# Mutating a helical minibinder against a bacterial IPT/TIG protein

The starting design was a 63-residue minibinder that laid two helices against a bacterial IPT/TIG domain-containing protein. Every structure and binding outcome here came from a model, and none was measured.

Target sequence: MRKLAATIVIMLIASCGGSGLDPYPNDVPTHSPPLITRIDPESASPGDTVTIYGLGYSIIPAYNLVTFGSVSAVADSYDFLDPGSDGEFEILTVVIPDDVEAGINPVMVTVHRITSNDDVSIDIIP

Starting binder sequence: SFTKEELKELIELAKRKKRILEELYQRAKKEGDRDLIEIADELNQEVDNALGYYRREYKRRQQ

Predicted complex (target, then binder):
């Protein structure tokens, strides 16, 4: 399977601290939650970059809030995959925040105030 | 707010996402995956709304 060319960088450069200031054009509340299918690697340390696979993400990296247990960070990048049988075709990358607790942490993605499944986890190594 | 150049890139990414969602929808229909049909349809509607917004904002920056 051939991976699509990664054009990850440009959206991150445009980001500023006020990601909630740019209006999303519709305010329709009937949006499917994001769906996380897997995380790679499945164990990592604070400061490491992890890849979150799924669908329902925003193409604007900073609009994807990633929560590790109870600690959050915005995604650094967004890209596409060839769609899998489970529908995953989107990836995010994010740096694990320094203050995530060691051990198994559920991972969630929040887009436009709608939060994903919580049944995918990462093992945080001190 | 987004610049004209950033809006152009958002339009292109949103168009690509729309094509992938259309392929997912057709595959899900063929396989009878009702959950994926519904998800792909809702995400496609969201992408259409975003495209409309980005295109209108792009046009405003050309004036």
């Amino acid at each position: 399977m051939r991976k699509l060319a990664a054009t990850i960088v440009i959206m991150l450069i445009a980001s500023c601290g006020g990601s909630g200031l740019d209006p999303y054009p519709n305010d329709v509340p009937t949006h499917s939650p994001p769906l996380i299918t897997r995380i790679d690697p499945e164990s990592a340390s604070p400061g490491d970059t992890v890849t979150i696979y799924g669908l329902g993400y925003s193409i604007i990296p900073a609009y994807n809030l990633v929560t590790f247990g109870s600690v959050s960070a915005v995604a650094d990048s967004y890209d596409f995959l060839d769609p899998g049988s489970d529908g995953e075709f989107e990836i995010l990358t994010v740096v694990i925040p320094d203050d995530v607790e060691a051990g198994i942490n559920p991972v969630m993605v929040t887009v436009h105030r709608i939060t994903s499944n919580d049944d995918v986890s990462i093992d945080i190594i001190p | 707010s987004f610049t004209k150049e950033e809006l152009k890139e958002l339009i292109e990414l949103a168009k690509r996402k729309k094509r992938i969602l259309e392929e997912l929808y057709q595959r899900a229909k063929k396989e009878g995956d009702r959950d994926l049909i519904e998800i792909a349809d809702e995400l496609n509607q969201e992408v259409d709304n975003a495209l409309g917004y980005y295109r209108r904002e792009y046009k405003r920056r050309q004036q």

On the binder's first helix, L13, R16, K17, I20, L21 and L24 covered a hydrophobic patch formed by target F80, P83 and F89. K17 also made a salt bridge with target E90 and a hydrogen bond to the backbone of target Y57. Binder F2 and L10 met target I60, while on the second helix L36 touched target G87, and E42 and E46 hydrogen-bonded to target S32 and H31, respectively.

Each design added binder mutations to the running best.

## Design 1: L7Y and A50D

With L7Y and A50D, predicted target engagement improved over the starting design. Position 7 made no steady contact before or after. On the second helix, A50 had only grazed target Y24, whereas D50 hydrogen-bonded to it, plausibly because a carboxylate suits a tyrosine hydroxyl. The pose shifted, bringing binder Y54 onto target I59. Neither mutation was tested alone, and both were carried forward.

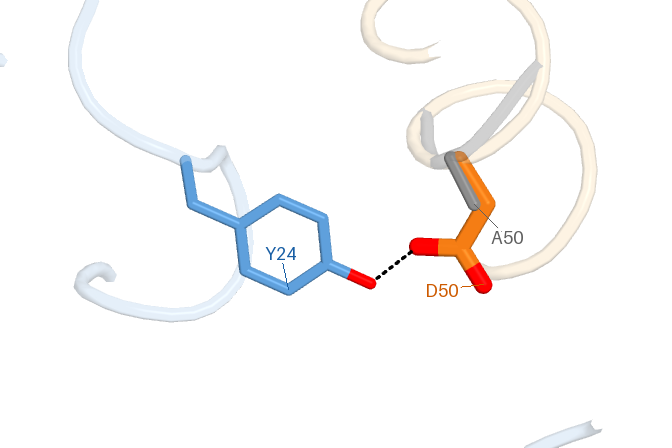
A50D beside target Y24, with the old binder overlaid on the new pose, the old side chain gray, the new one orange and the target blue. In every panel, a dashed line is a polar contact in that particular model; only those that persist from model to model count as bonds in the text.

## Design 2: L24W and E46D

Computed affinity following L24W and E46D fell far below the running best. W24 kept leucine's contacts with target G87 and F89 and added L55. The shorter D46 lost the hydrogen bond to target H31 but gained one to S32. The pose shifted, and binder I20 left target P83, suggesting that the indole may have crowded the patch. Both were dropped.

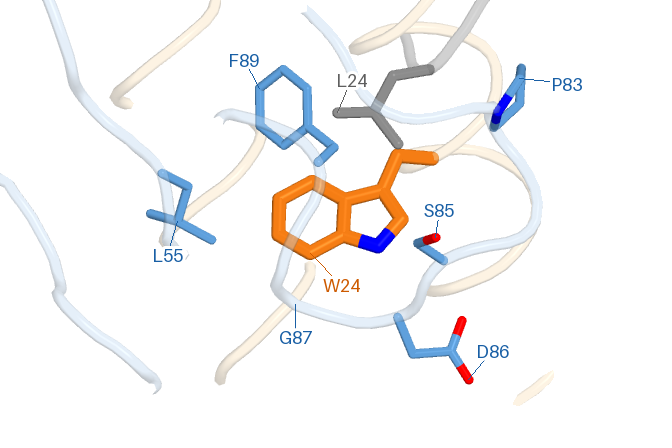
L24W among target L55, P83, G87 and F89.

## Design 3: D33E and E42A

The model suggested that D33E and E42A left affinity about where it was. Binder loop position 33 had no steady contact either way. A42 gave up the hydrogen bond to target S32, so that bond appeared dispensable. The running best stayed unchanged.

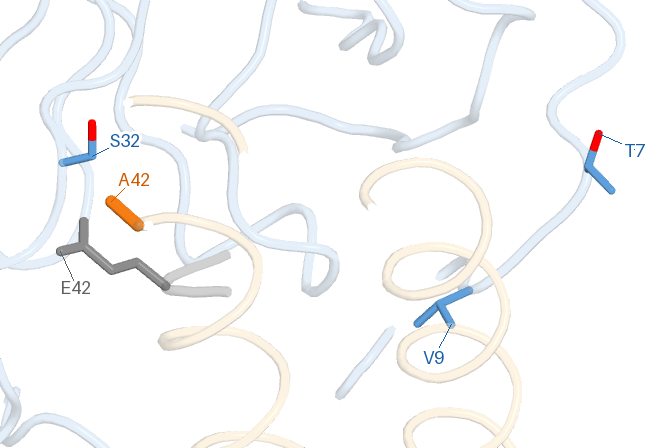
E42A near target T7, V9 and S32.

## Design 4: L24G and L36V

L24G and L36V probably impaired binding severely. The leucines had rested on target G87 and, for L24, F89, but their smaller replacements barely reached that surface. As the pose shifted, binder K17 and L21 also lost target F89. Reduced hydrophobic cover and glycine's poor helix propensity were plausible causes. Neither was kept.

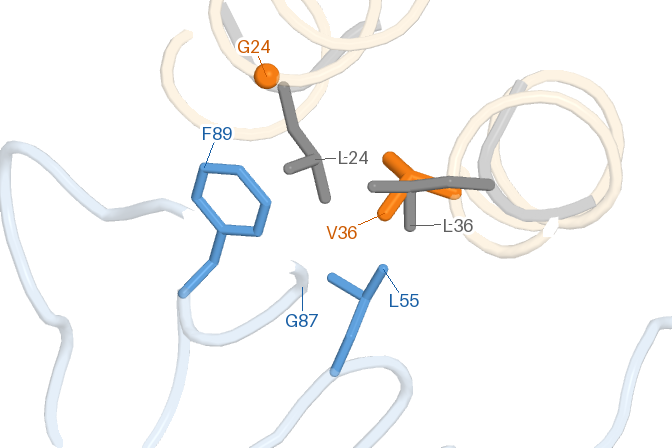
L24G and L36V near target L55, G87 and F89, with the old binder overlaid on the new pose.

## Design 5: I20K and E22K

Predicted affinity after I20K and E22K was essentially unchanged. K20 still lay against target F80 and F89, trading isoleucine's P83 contact for a salt bridge with target D82. That gain may have been offset as the shifted pose brought binder E23 near the like-charged D82. Position 22 made no steady contact, and the pair was not adopted.

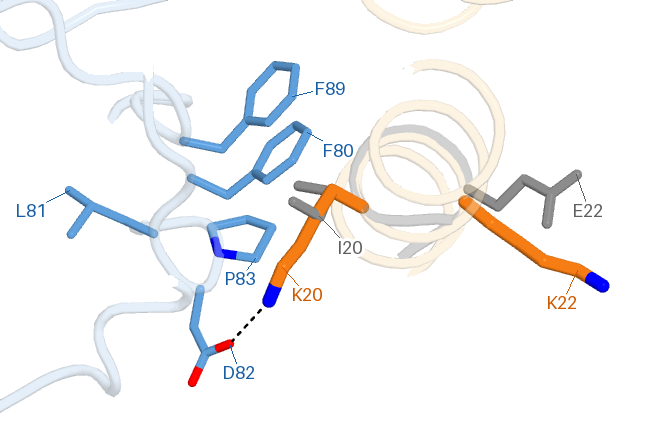
I20K and E22K with target F80, D82, P83 and F89, the old binder overlaid on the new pose.

## Design 6: F2G and L24R

Introduced into the running best, F2G and L24R produced a large loss in predicted binding. Glycine removed the binder's N-terminal ring from target I60. R24 only brushed target F89 and the loop before it, where leucine had nestled, and binder K17 lost F89 as the pose shifted. Either loss of hydrophobic contact could have mattered. Both were discarded.

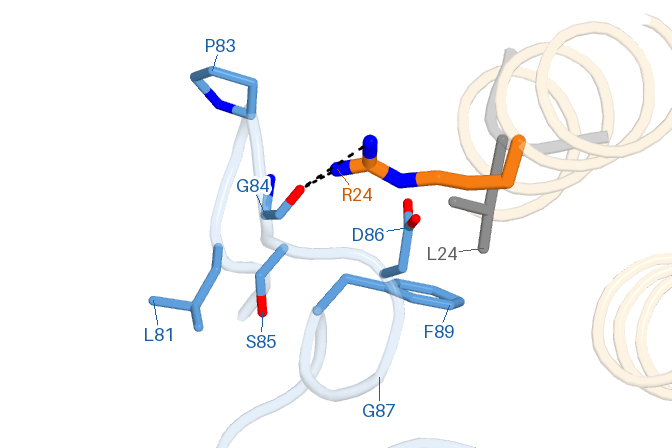
L24R beside target P83, G87, F89 and neighboring loop residues.

## Design 7: L21P and L36F

With L21P and L36F, modelled engagement was greatly reduced. P21 lost leucine's contact with target F89, and F36 lost the one with target G87. Binder I20 slid off target F80 and P83. Proline, which lacks a backbone amide hydrogen, may have distorted the first helix. The running best stood.

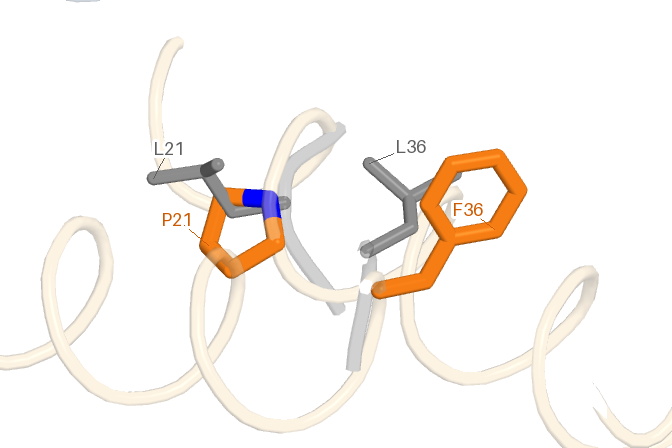
L21P and L36F, with the old binder overlaid on the new pose and no target residue close enough to draw.

## Design 8: L24F and L36E

Following L24F and L36E, computed affinity decreased sharply. F24 still met target F89, but both positions lost target G87, and the shifted pose took binder I20 off target P83. Leucine seemed to fit this loop better than a rigid ring or a charge, though the two effects could not be separated. Neither was retained.

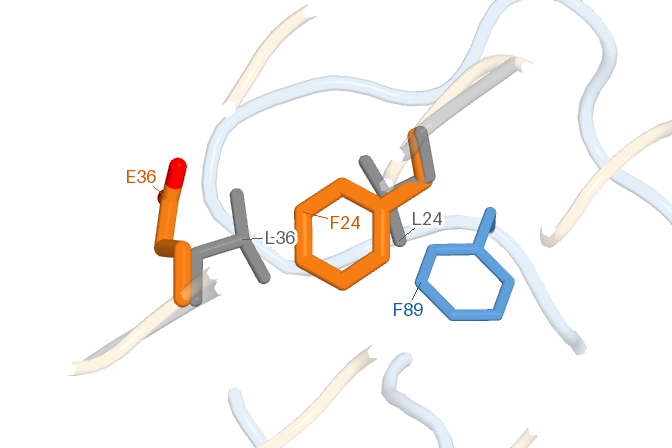
L24F and L36E with target F89, the old binder overlaid on the new pose.

## Design 9: L13V and R27I

The model put affinity higher than before with L13V and R27I. In a shifted pose, V13 kept target F80 and added I10 and I59. R27 had hydrogen-bonded to the backbone of target P83; I27 instead lay along P83, G84 and S85, and binder E31 reached S85. Compact, branched side chains may have let the first helix settle more snugly. Both joined the running best.

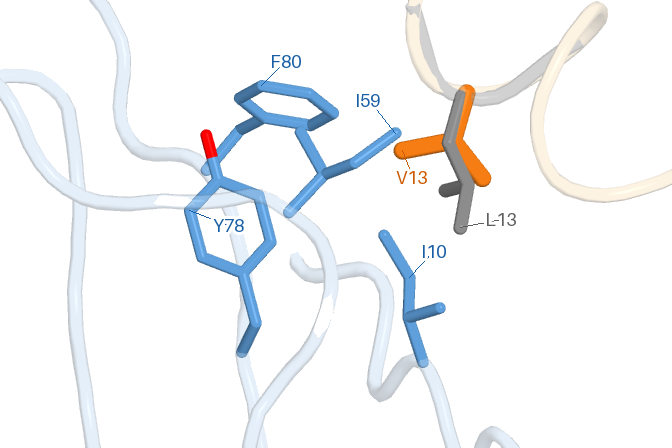
L13V among target I10, I59, Y78 and F80, with the old binder overlaid on the new pose.

## Design 10: L21V and Y54E

L21V and Y54E probably weakened binding greatly. L21 had touched target F89, and Y54, on the second helix, target I59. Neither replacement made steady contact, and the binder adopted a different pose, perhaps because both helices lost hydrophobic support at once. The pair was set aside.

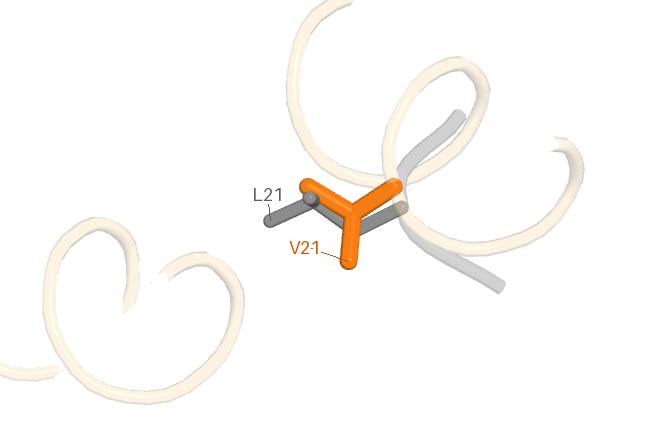
L21V, with the old binder overlaid on the new pose and no target residue within drawing range.

## Design 11: F2Y and E6R

After F2Y and E6R, predicted affinity was much reduced. Binder F2 had rested on target I60, and E6 had grazed target I13. The model could not place the variant reliably, so contacts could not show whether the added hydroxyl or the charge reversal mattered. Both were dropped.

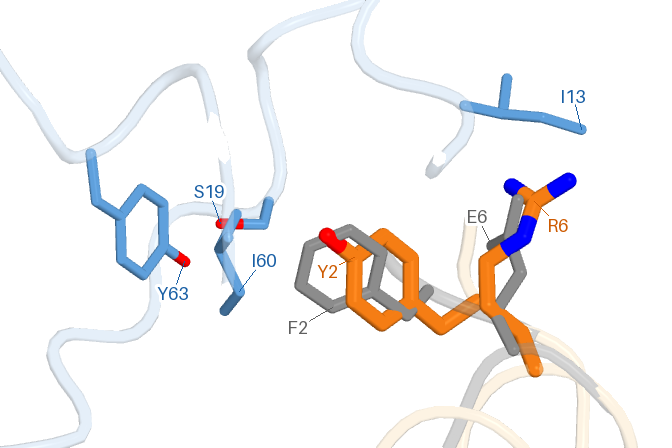
F2Y and E6R overlaid on the earlier pose, near target I13, S19, I60 and Y63.

## Design 12: R16T and I20L

In the running best, R16T and I20L caused a large computed loss of binding. R16 had lain against target I8 and F80, while T16 made no steady contact. In a different pose, L20 abandoned target F80, P83 and F89 and only skimmed I13. Arginine's reach or isoleucine's shape may have helped seat the helix. Neither was kept.

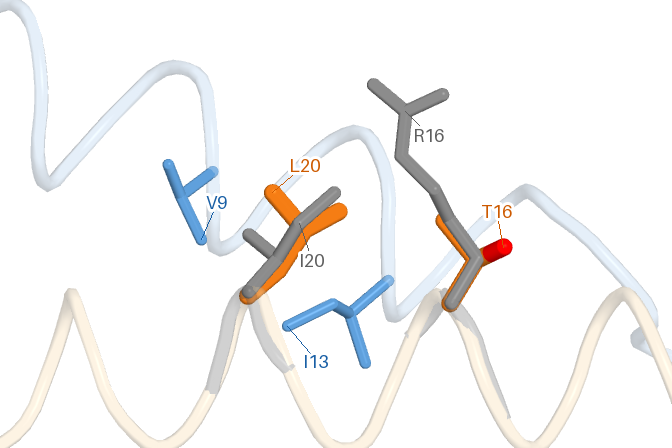
R16T and I20L with target V9 and I13, the old binder overlaid on the new pose.

## Design 13: S1G and Y54S

With S1G and Y54S, predicted engagement dropped far below the running best. G1 lost only a faint touch on target G18 and S19, while S54 lost the ring's contact with target I59. The binder took a different pose, as in design 10, hinting that Y54 helped orient it. The running best was unchanged.

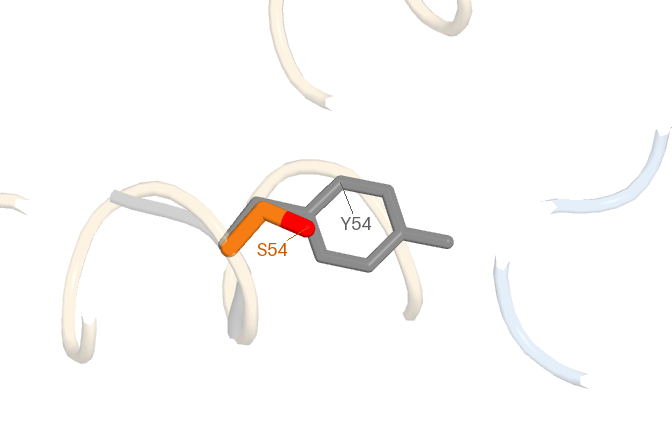
Y54S, with the old binder overlaid on the new pose and no target residue near enough to draw.

## Design 14: L10V and E42Y

Modelled affinity following L10V and E42Y decreased. The shorter V10 lost target I60 and barely reached I59, which binder Y54 also left. Y42 leaned on target S32 without glutamate's hydrogen bond. Since design 3 had tolerated losing that bond, thinner cover on target I59 and I60 seemed the likelier cause. Both were discarded.

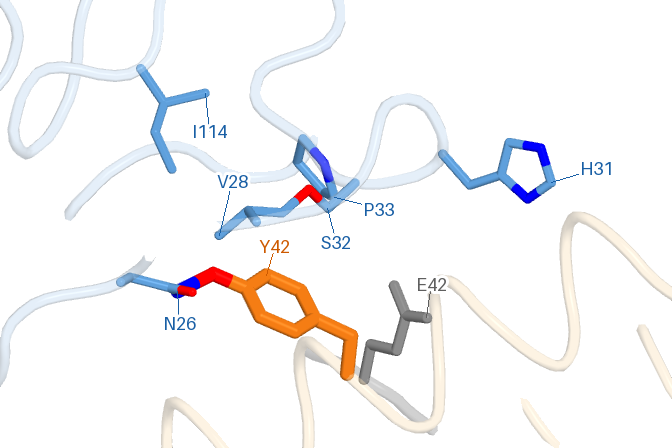
E42Y near target H31, S32, P33 and I114.

## Design 15: I20F and E57L

The model suggested that I20F and E57L left affinity much lower than before. Binder position 57 made no steady contact either way. F20 kept target F80, P83 and F89 and added L55, but binder V13 and K17 lost F80, and K17 also lost F89. The larger ring may have displaced its neighbors. Neither was adopted.

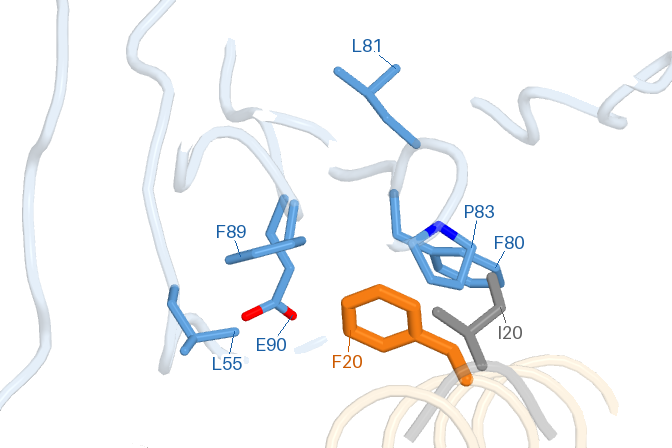
I20F among target L55, F80, P83 and F89.

## Design 16: I27Q and E42N

I27Q and E42N probably impaired binding. N42 preserved the hydrogen bond to target S32, but Q27 lost isoleucine's hold on target P83, G84 and S85. Binder I20 and L24 also left P83, which suggested that a nonpolar residue at 27 helped hold this loop. Neither was carried forward.

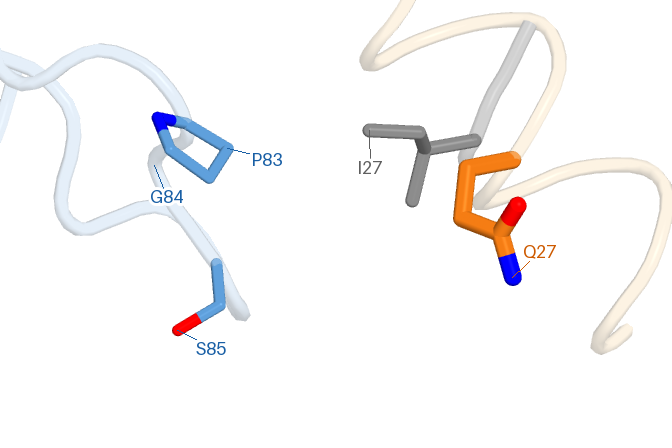
I27Q beside target P83, G84 and S85.

## What the predictions favored

The best overall was design 9, carrying L7Y, L13V, R27I and A50D. Its modelled interface was confident, and its predicted binding was far better than the starting design's.

Final binder sequence: SFTKEEYKELIEVAKRKKRILEELYQIAKKEGDRDLIEIADELNQEVDNDLGYYRREYKRRQQ

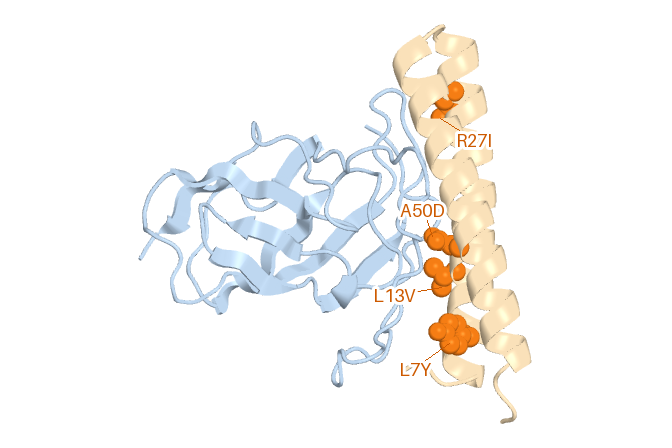
The final complex, with the target pale blue, the binder pale orange and side chains differing from the start as orange spheres.

Because mutations came in pairs, preferences at single positions remained inferences. The predictions favored covering target F80, P83 and F89 with aliphatic side chains, namely binder V13, I20, L21 and L24, with I27 and L36 along the adjoining loop. Long, charged R16 and K17 flanked this patch, K17 pairing with target E90. Lysine was tolerated at binder position 20, where it reached target D82.

They also favored hydrophobic cover on target I59 and I60 from binder F2, L10 and Y54, and a hydrogen-bond acceptor at binder position 50 facing target Y24. The bond to target S32 appeared optional.

The changes to avoid were those that accompanied predicted losses: aromatic rings at binder position 20, any tested replacement of L21, L24 or L36, shortening L10 or R16, glutamine at 27, and replacing F2 or Y54.